Substitutions in an antibody against a DUF721 protein

A lone histidine is the only aromatic residue in the site considered here, a patch of helix, loop and strand on a DUF721 domain-containing protein from Hydrogenophaga sp. The binder is an antibody Fv. None of its versions has been made or assayed: all structures and binding effects are computed.

Target: MAVPRTPGCFSLQEAVGAAPALAQLRERADASRRCLELVRPMLPPGLRQQVLAGPIGDGEWCLLVSHAAAAAKLRQLVPAMCDALHANGAQVSAIRIKVQTVGR

Starting antibody: VH: EVQLVESGGGLVQPGGSLRLSCAASGYISKFSGINWVRQAPGKGLEWVGWISIGSRRATYAADFKRRFTFSLDTSKSTAYLQMNSLRAEDTAVYYCAKPGSFDFSGKTTLDVWGQGTLVTVSS VL: DIQMTQSPSSLSASVGDRVTITCSASQDISSVLNWYQQKPGKAPKVLIYFASSLESGVPSRFSGSGSGTDFTLTISSLQPEDFATYYCQQGYIFPWTFGQGTKVEIK

Here is the predicted structure of the unmutated complex.
Amino acid sequence: MAVPRTPGCFSLQEAVGAAPALAQLRERADASRRCLELVRPMLPPGLRQQVLAGPIGDGEWCLLVSHAAAAAKLRQLVPAMCDALHANGAQVSAIRIKVQTVGR
Amino acid sequence: EVQLVESGGGLVQPGGSLRLSCAASGYISKFSGINWVRQAPGKGLEWVGWISIGSRRATYAADFKRRFTFSLDTSKSTAYLQMNSLRAEDTAVYYCAKPGSFDFSGKTTLDVWGQGTLVTVSS
Amino acid sequence: DIQMTQSPSSLSASVGDRVTITCSASQDISSVLNWYQQKPGKAPKVLIYFASSLESGVPSRFSGSGSGTDFTLTISSLQPEDFATYYCQQGYIFPWTFGQGTKVEIK
């Protein structure tokens, strides 16, 4: 089922929507990177290199890790990570940890 | 507009105790936490520690861990600093401060400070 | 504990001068470094957070740079209202620590 189109409305929305969406994507990426930097010092040294900043939004922050053992260690640190984020004003209500292949 | 007001400072003898208050003009439950920072006369800033509003966990700089205690009364929108076994070197202006919002705009600082309350420890 | 060392401890400059203050951390703090301005009798006011991000309402003549262990606060054209003491502060590892301060005096 095709969505009804009014030629002017879709063209205008597409042009306007692209710029705000790109800006918000950059803002979220910057926020996620900053959250990672705030929690990085509490991670064991070997774990620090296996963690990447993931998606952030709606009060949730995702951390990406290379394997399940790393994820298990990170889950034990979640209360401390939340404290570090909150000390710096980050209002993250949940940290999600996902296992993925990670680059450095 | 959020405001923080410290109170409870004054003159106290060495070994004495004093409780400072940090009253927030809004709902303190909306803050991530309250920090305490002190400044001895003519000296720089020294972080005393902080308490998380959500978790109620406190972290203290090492020198204060055994003598100072943070607490909260959210019904009064007030944080407290209990100081025990006071020493002359504890003489300072004591500030409370809150972290700024990290609402994904990227602002992470101690963005609101009270005006401070003076604690003088002298015989 | 991470020691923060500012340089210089004080300076005198004329209105319009470019002023540079440095801050060195005793170990890597990534970019988790803030700058505060404090005028006599007042509480500190944040200028820069996360090493280089300008706080809302702070004049654009203030800027910050650096990462790791070495950081710089720059005032591109000093104004009379910039007479104050400036502090850096790391928020990377508890306990949070401040530099000793840099007093900026107008000639």

Antibody residues are marked heavy or light and numbered sequentially along each chain; unmarked residues belong to the target. In the starting model, the heavy chain covers D83, the histidine H86 and the stretch through A90, and reaches A31, R34 and C35. The light chain lies along R34, E37, L38 and P41 and also meets A87 and N88. Each mutant is made from, and compared with, the best design so far, initially the starting antibody.

1. Light S30T is expected to hurt binding. The serine, in CDR-L1, hydrogen-bonds to E37. Threonine keeps a hydroxyl but adds a methyl that may hinder its placement, though the mutant's pose is too uncertain to confirm this.

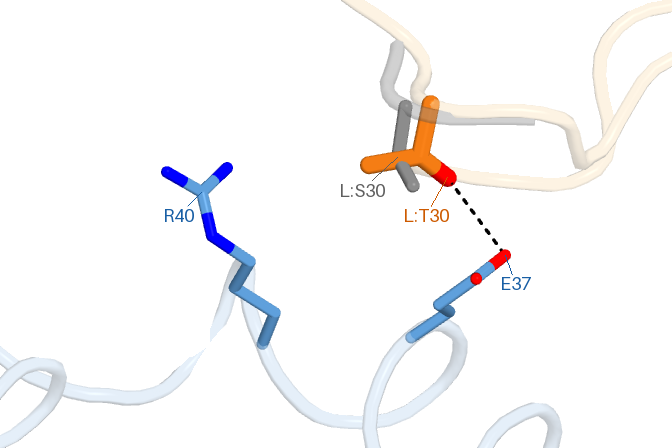
Light S30T near target E37 and R40, with the old side chain gray, the new orange and target residues blue. The close-ups each come from a single predicted structure, whose polar contacts are dashed; the text follows the consensus of the predictions, so the two can differ.

2. Light F50D is predicted to be deleterious. The CDR-L2 ring rests against R34 and L38, and no reliable pose emerges for the mutant. Aspartate could in principle pair with the arginine, but probably cannot replace a broad nonpolar face.

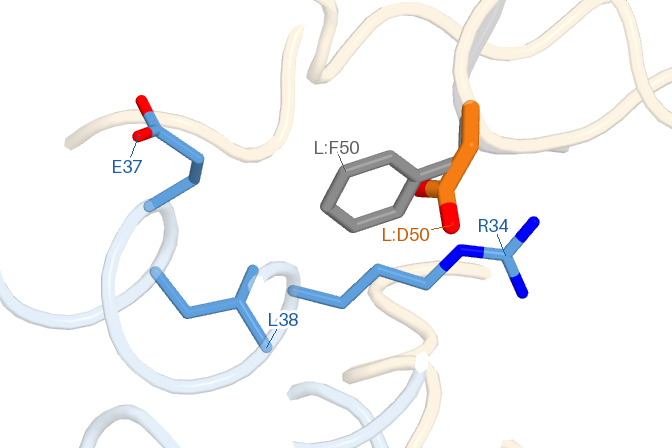
Light F50D, laid onto the earlier pose, with target R34, E37 and L38.

3. Light W96N brings a predicted loss. This CDR-L3 tryptophan covers A87 and N88. The much smaller asparagine plausibly leaves a gap, although its contacts cannot be modelled with confidence.

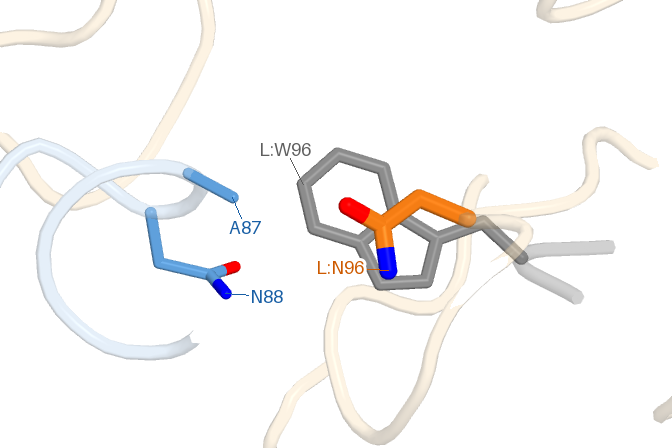
Light W96N with target A87 and N88.

4. Heavy K107T is expected to help, and is carried forward. The CDR-H3 lysine has no lasting contact, while threonine only grazes R34, N88 and G89, and heavy F102 stops packing against R34. These contacts do not explain the gain; removing a positive charge near R34 is one possibility.

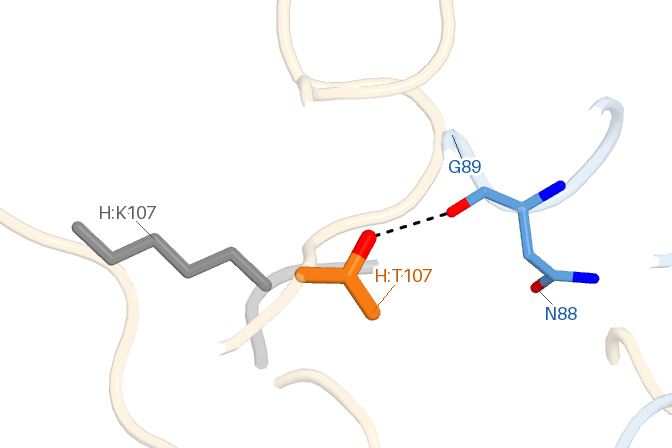
Heavy K107T with target N88 and G89.

5. Light G91P is predicted to be neutral and is not kept. The CDR-L3 glycine merely brushes L38 and N88. With proline, the backbone hydrogen-bonds to N88, but light V32 loses its packing on L38, so the changes may cancel.

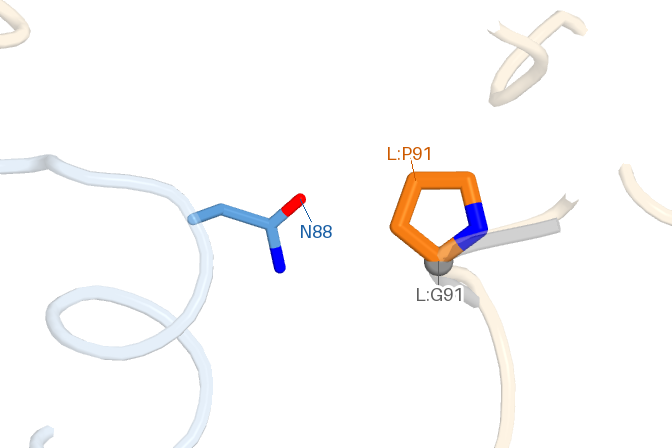
Light G91P with target N88.

6. Heavy S32M + heavy S52V + heavy S105A + light F50Y produces a large predicted loss. Heavy S32 lies against H86 and hydrogen-bonds to its backbone, a bond methionine's side chain cannot reproduce. Heavy S52 skims D83 and H86, heavy S105 skims E27, and light F50 covers R34 and L38. The mutant has no dependable pose, and no single substitution can be blamed.

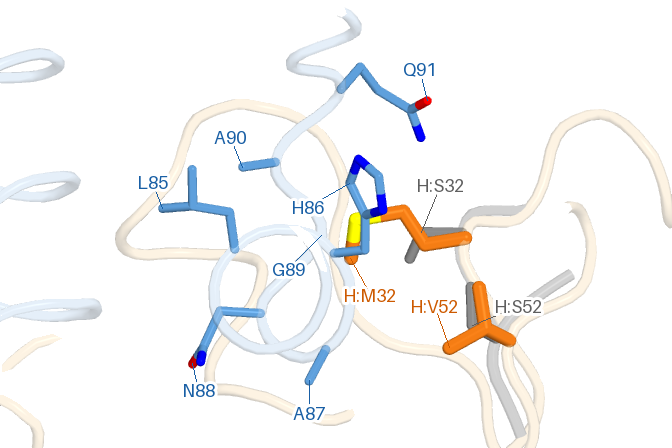
Heavy S32M and S52V, laid onto the earlier pose, with target L85 through Q91.

7. Heavy F31K gives a large predicted gain and joins the best design so far. The CDR-H1 phenylalanine hardly reaches Q91, whereas lysine lies along H86, Q91, V92 and S93 and hydrogen-bonds to S93. Heavy P99 gains packing on G89, while heavy S32 gives up its contacts with H86. This largely polar surface seems to suit a polar side chain better than a phenyl ring.

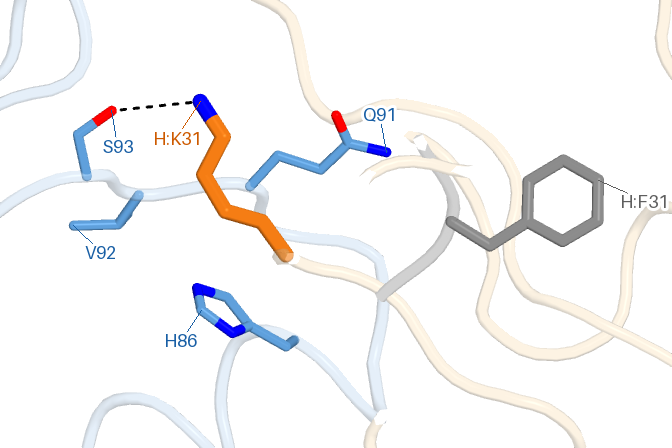
Heavy F31K, with the old binder laid onto the new pose, beside target H86, Q91, V92 and S93.

8. Heavy S55Y + heavy F104Q + heavy S105K + heavy T109L is expected to hurt severely. It replaces a CDR-H2 serine that hydrogen-bonds to D83 and a CDR-H3 ring now resting on E27 and R28. Heavy S105 only brushes E27 and R34, and heavy T109 only A87 and N88. Crowding at D83 or loss of the ring could matter, but the pose is unreliable and the effects cannot be separated.

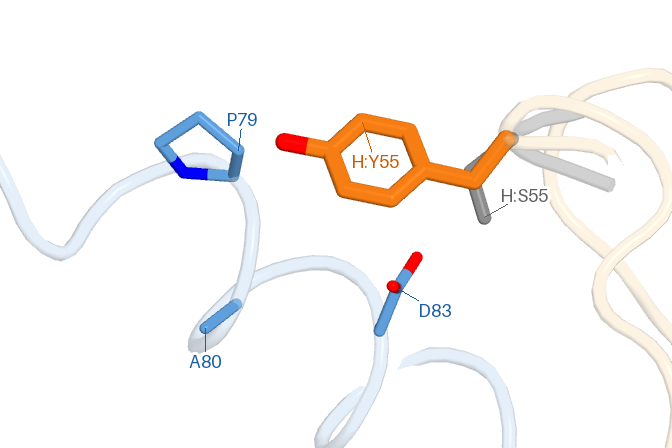
Heavy S55Y, laid onto the earlier pose, with target P79, A80 and D83.

9. Heavy K31T leaves predicted binding about the same, and lysine stays. Threonine still packs against H86 and Q91 but loses V92 and S93, and heavy F104 loses its packing on E27. Neither lysine's charge nor its bond to S93 therefore appears essential to the earlier gain.

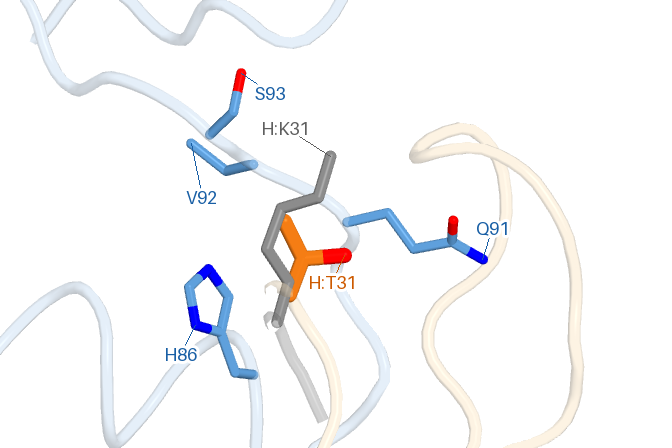
Heavy K31T with target H86, Q91, V92 and S93.

10. Heavy D103Y + heavy T108D + heavy L110R + light G91N is predicted to be beneficial, and all four are carried forward. The pose shifts. Where heavy D103 had no stable contact, tyrosine nestles against A31, I56, G59 and V92, hydrogen-bonds to the backbone of D58 and G59, and pairs its own backbone with those of G89 and Q91. A ring tipped with a hydroxyl is well suited to such a mix of nonpolar side chains and exposed backbone. Heavy D108 bonds to Q91 through its backbone, where threonine only skimmed N88 and G89; heavy position 110 stays out of contact. Light N91 keeps the backbone bond to N88 that glycine makes by this stage, adding packing and a side-chain bond. Heavy S101 engages G89 and Q91, while packing is lost between heavy W50 and D83, heavy P99 and G89, and heavy F104 and E27. The credit belongs to the set.

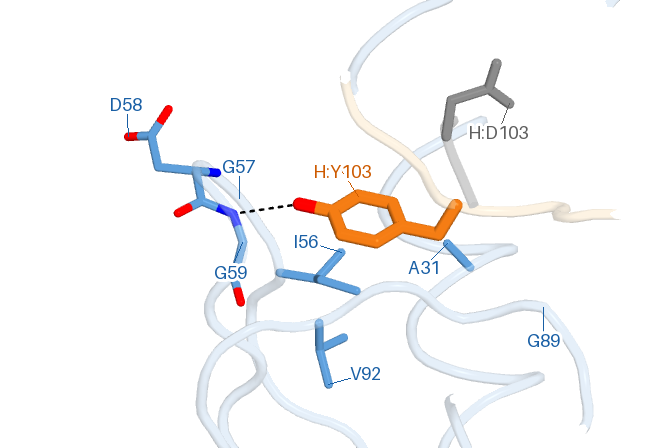
Heavy D103Y with target A31, I56, G57, D58, G59, G89 and V92.

11. Light F50V is expected to hurt. Phenylalanine now spans R34, E37 and L38, but valine reaches only R34. Light S30 loses its packing on E37, light S31 its backbone bond to E37, and heavy Y103 its packing on A31. Taken with the aspartate mutant, this suggests that the position needs breadth as well as hydrophobicity.

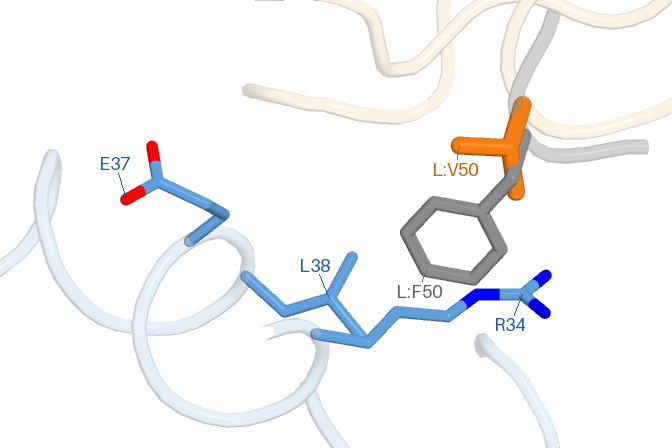
Light F50V with target R34, E37 and L38.

12. Heavy S29K makes no appreciable predicted difference and is set aside. The CDR-H1 serine scarcely meets Q91, while lysine packs against it and forms a hydrogen bond. That bond may do little more than replace one to water.

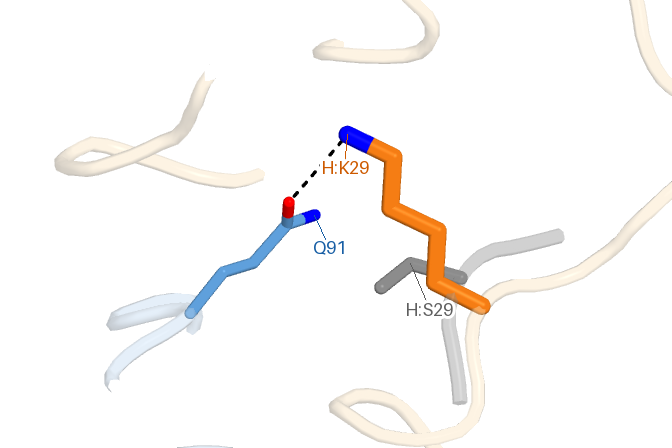
Heavy S29K with target Q91.

13. Heavy S105D is predicted to be neutral, so serine remains. Slight contact between this CDR-H3 position and Q91 becomes a backbone hydrogen bond, and heavy W50 regains D83. Heavy S101, however, loses its bond to Q91, which suggests an even exchange.

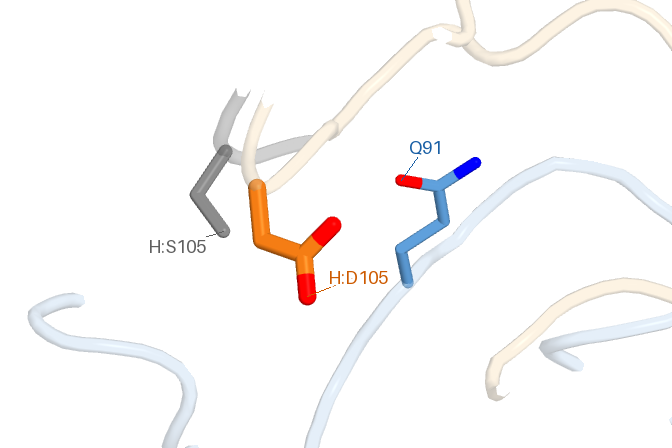
Heavy S105D with target Q91.

14. Heavy D108I yields neither a predicted gain nor a loss, and is not adopted. Isoleucine makes no lasting contact, and the bonds to Q91 from this position and heavy S101 disappear, while heavy W50 again packs on D83. The aspartate thus seems dispensable.

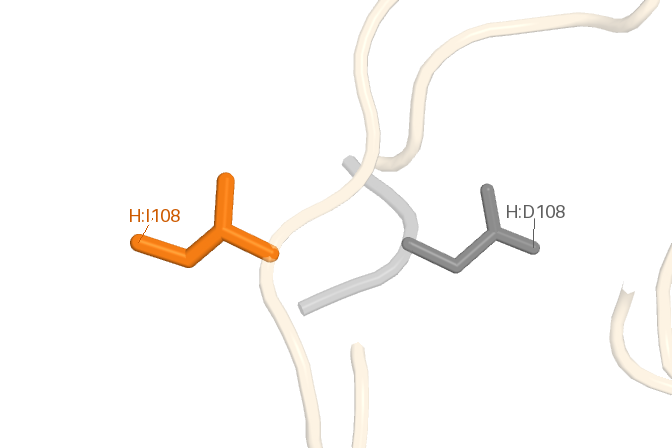
Heavy D108I, with the old binder laid onto the new pose and no target residue near enough to draw.

15. Heavy P99V + heavy Y103R + light F50Y + light F94S is predicted to be deleterious. Arginine retains none of the tyrosine's contacts, and light Y50 holds R34 but not E37 or L38. Heavy position 99 trades A87 for N88, and light position 94 loses its faint contact with A87. Light S30's packing on E37 also goes, as do the backbone bonds from light S31 to E37 and light N91 to N88, though heavy W50 recovers D83. Losing the tyrosine is a plausible cause, but it is not tested alone.

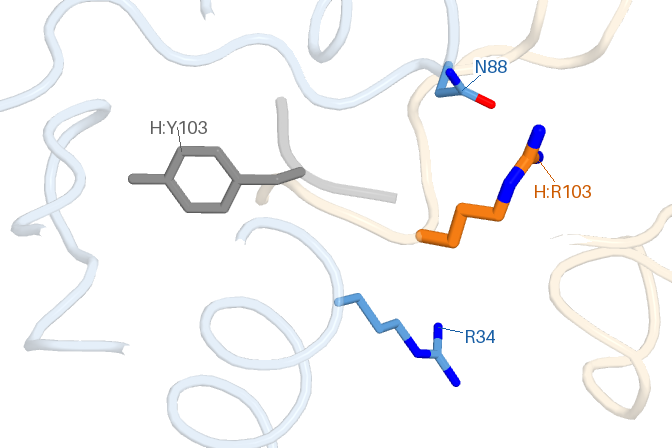
Heavy Y103R, with the old binder laid onto the new pose, beside target R34 and N88.

16. Heavy R57Y is expected to have little effect, and arginine is retained. Its salt bridge from CDR-H2 to D83 gives way to a glancing contact. The ion pair apparently contributes little, perhaps because water competes for both charges.

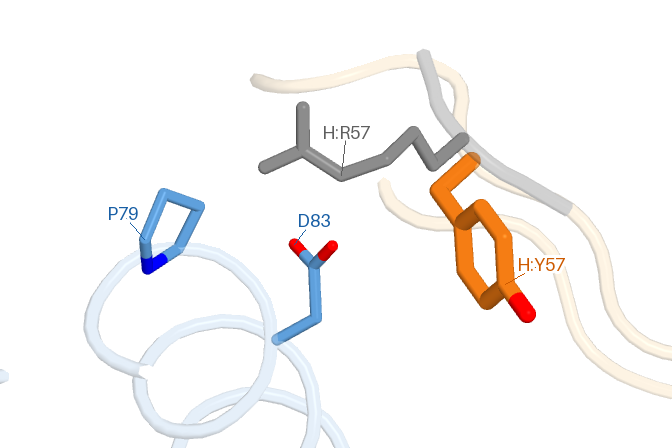
Heavy R57Y with target P79 and D83.

17. Heavy K31R is predicted to be neutral and is not taken up. Arginine packs against H86, Q91 and S93 just as lysine now does, consistent with a position that accepts several polar side chains.

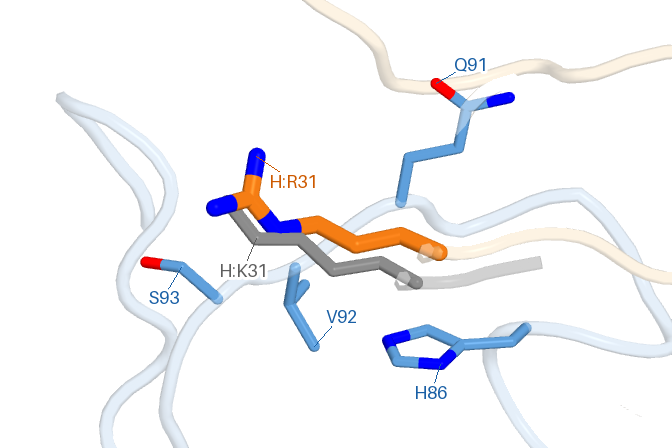
Heavy K31R with target H86, Q91, V92 and S93.

The best design overall is mutant 10, which carries heavy F31K + heavy D103Y + heavy K107T + heavy T108D + heavy L110R + light G91N. Its interface is modelled with confidence, and it is predicted to bind far better than the starting antibody.

Final antibody: VH: EVQLVESGGGLVQPGGSLRLSCAASGYISKKSGINWVRQAPGKGLEWVGWISIGSRRATYAADFKRRFTFSLDTSKSTAYLQMNSLRAEDTAVYYCAKPGSFYFSGTDTRDVWGQGTLVTVSS VL: DIQMTQSPSSLSASVGDRVTITCSASQDISSVLNWYQQKPGKAPKVLIYFASSLESGVPSRFSGSGSGTDFTLTISSLQPEDFATYYCQQNYIFPWTFGQGTKVEIK

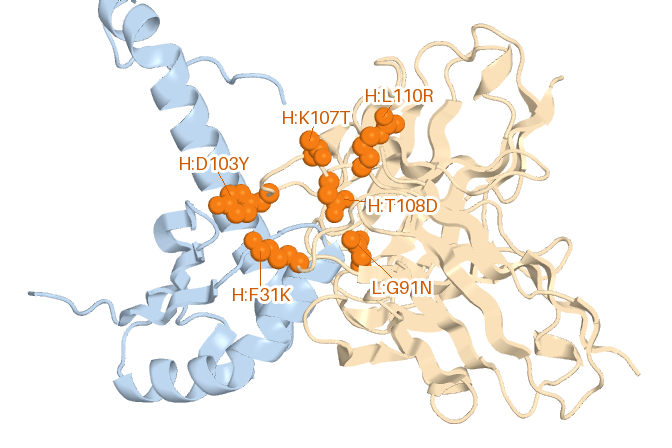
The final complex, with the target pale blue, the antibody pale orange and side chains that differ from the start as orange spheres.

Against this target, the predictions favor broad aromatic side chains: phenylalanine at light 50 across R34, E37 and L38, and tryptophan at light 96 over A87 and N88. In the modelled interface, heavy F102 lies between the R34 helix and the G89 loop, heavy Y103 reaches I56 and the D58–G59 backbone, and light N91 bonds to N88, although none of these three is tested singly.

Among polar positions, the predictions favor serine at light 30 beside E37, threonine over lysine at heavy 107, and lysine, arginine or threonine over phenylalanine at heavy 31 beside H86 and Q91. They give little reward for extra hydrogen bonds to Q91 or for the salt bridge to D83. The changes to avoid are shrinking light F50 or light W96 and adding a branch at light S30.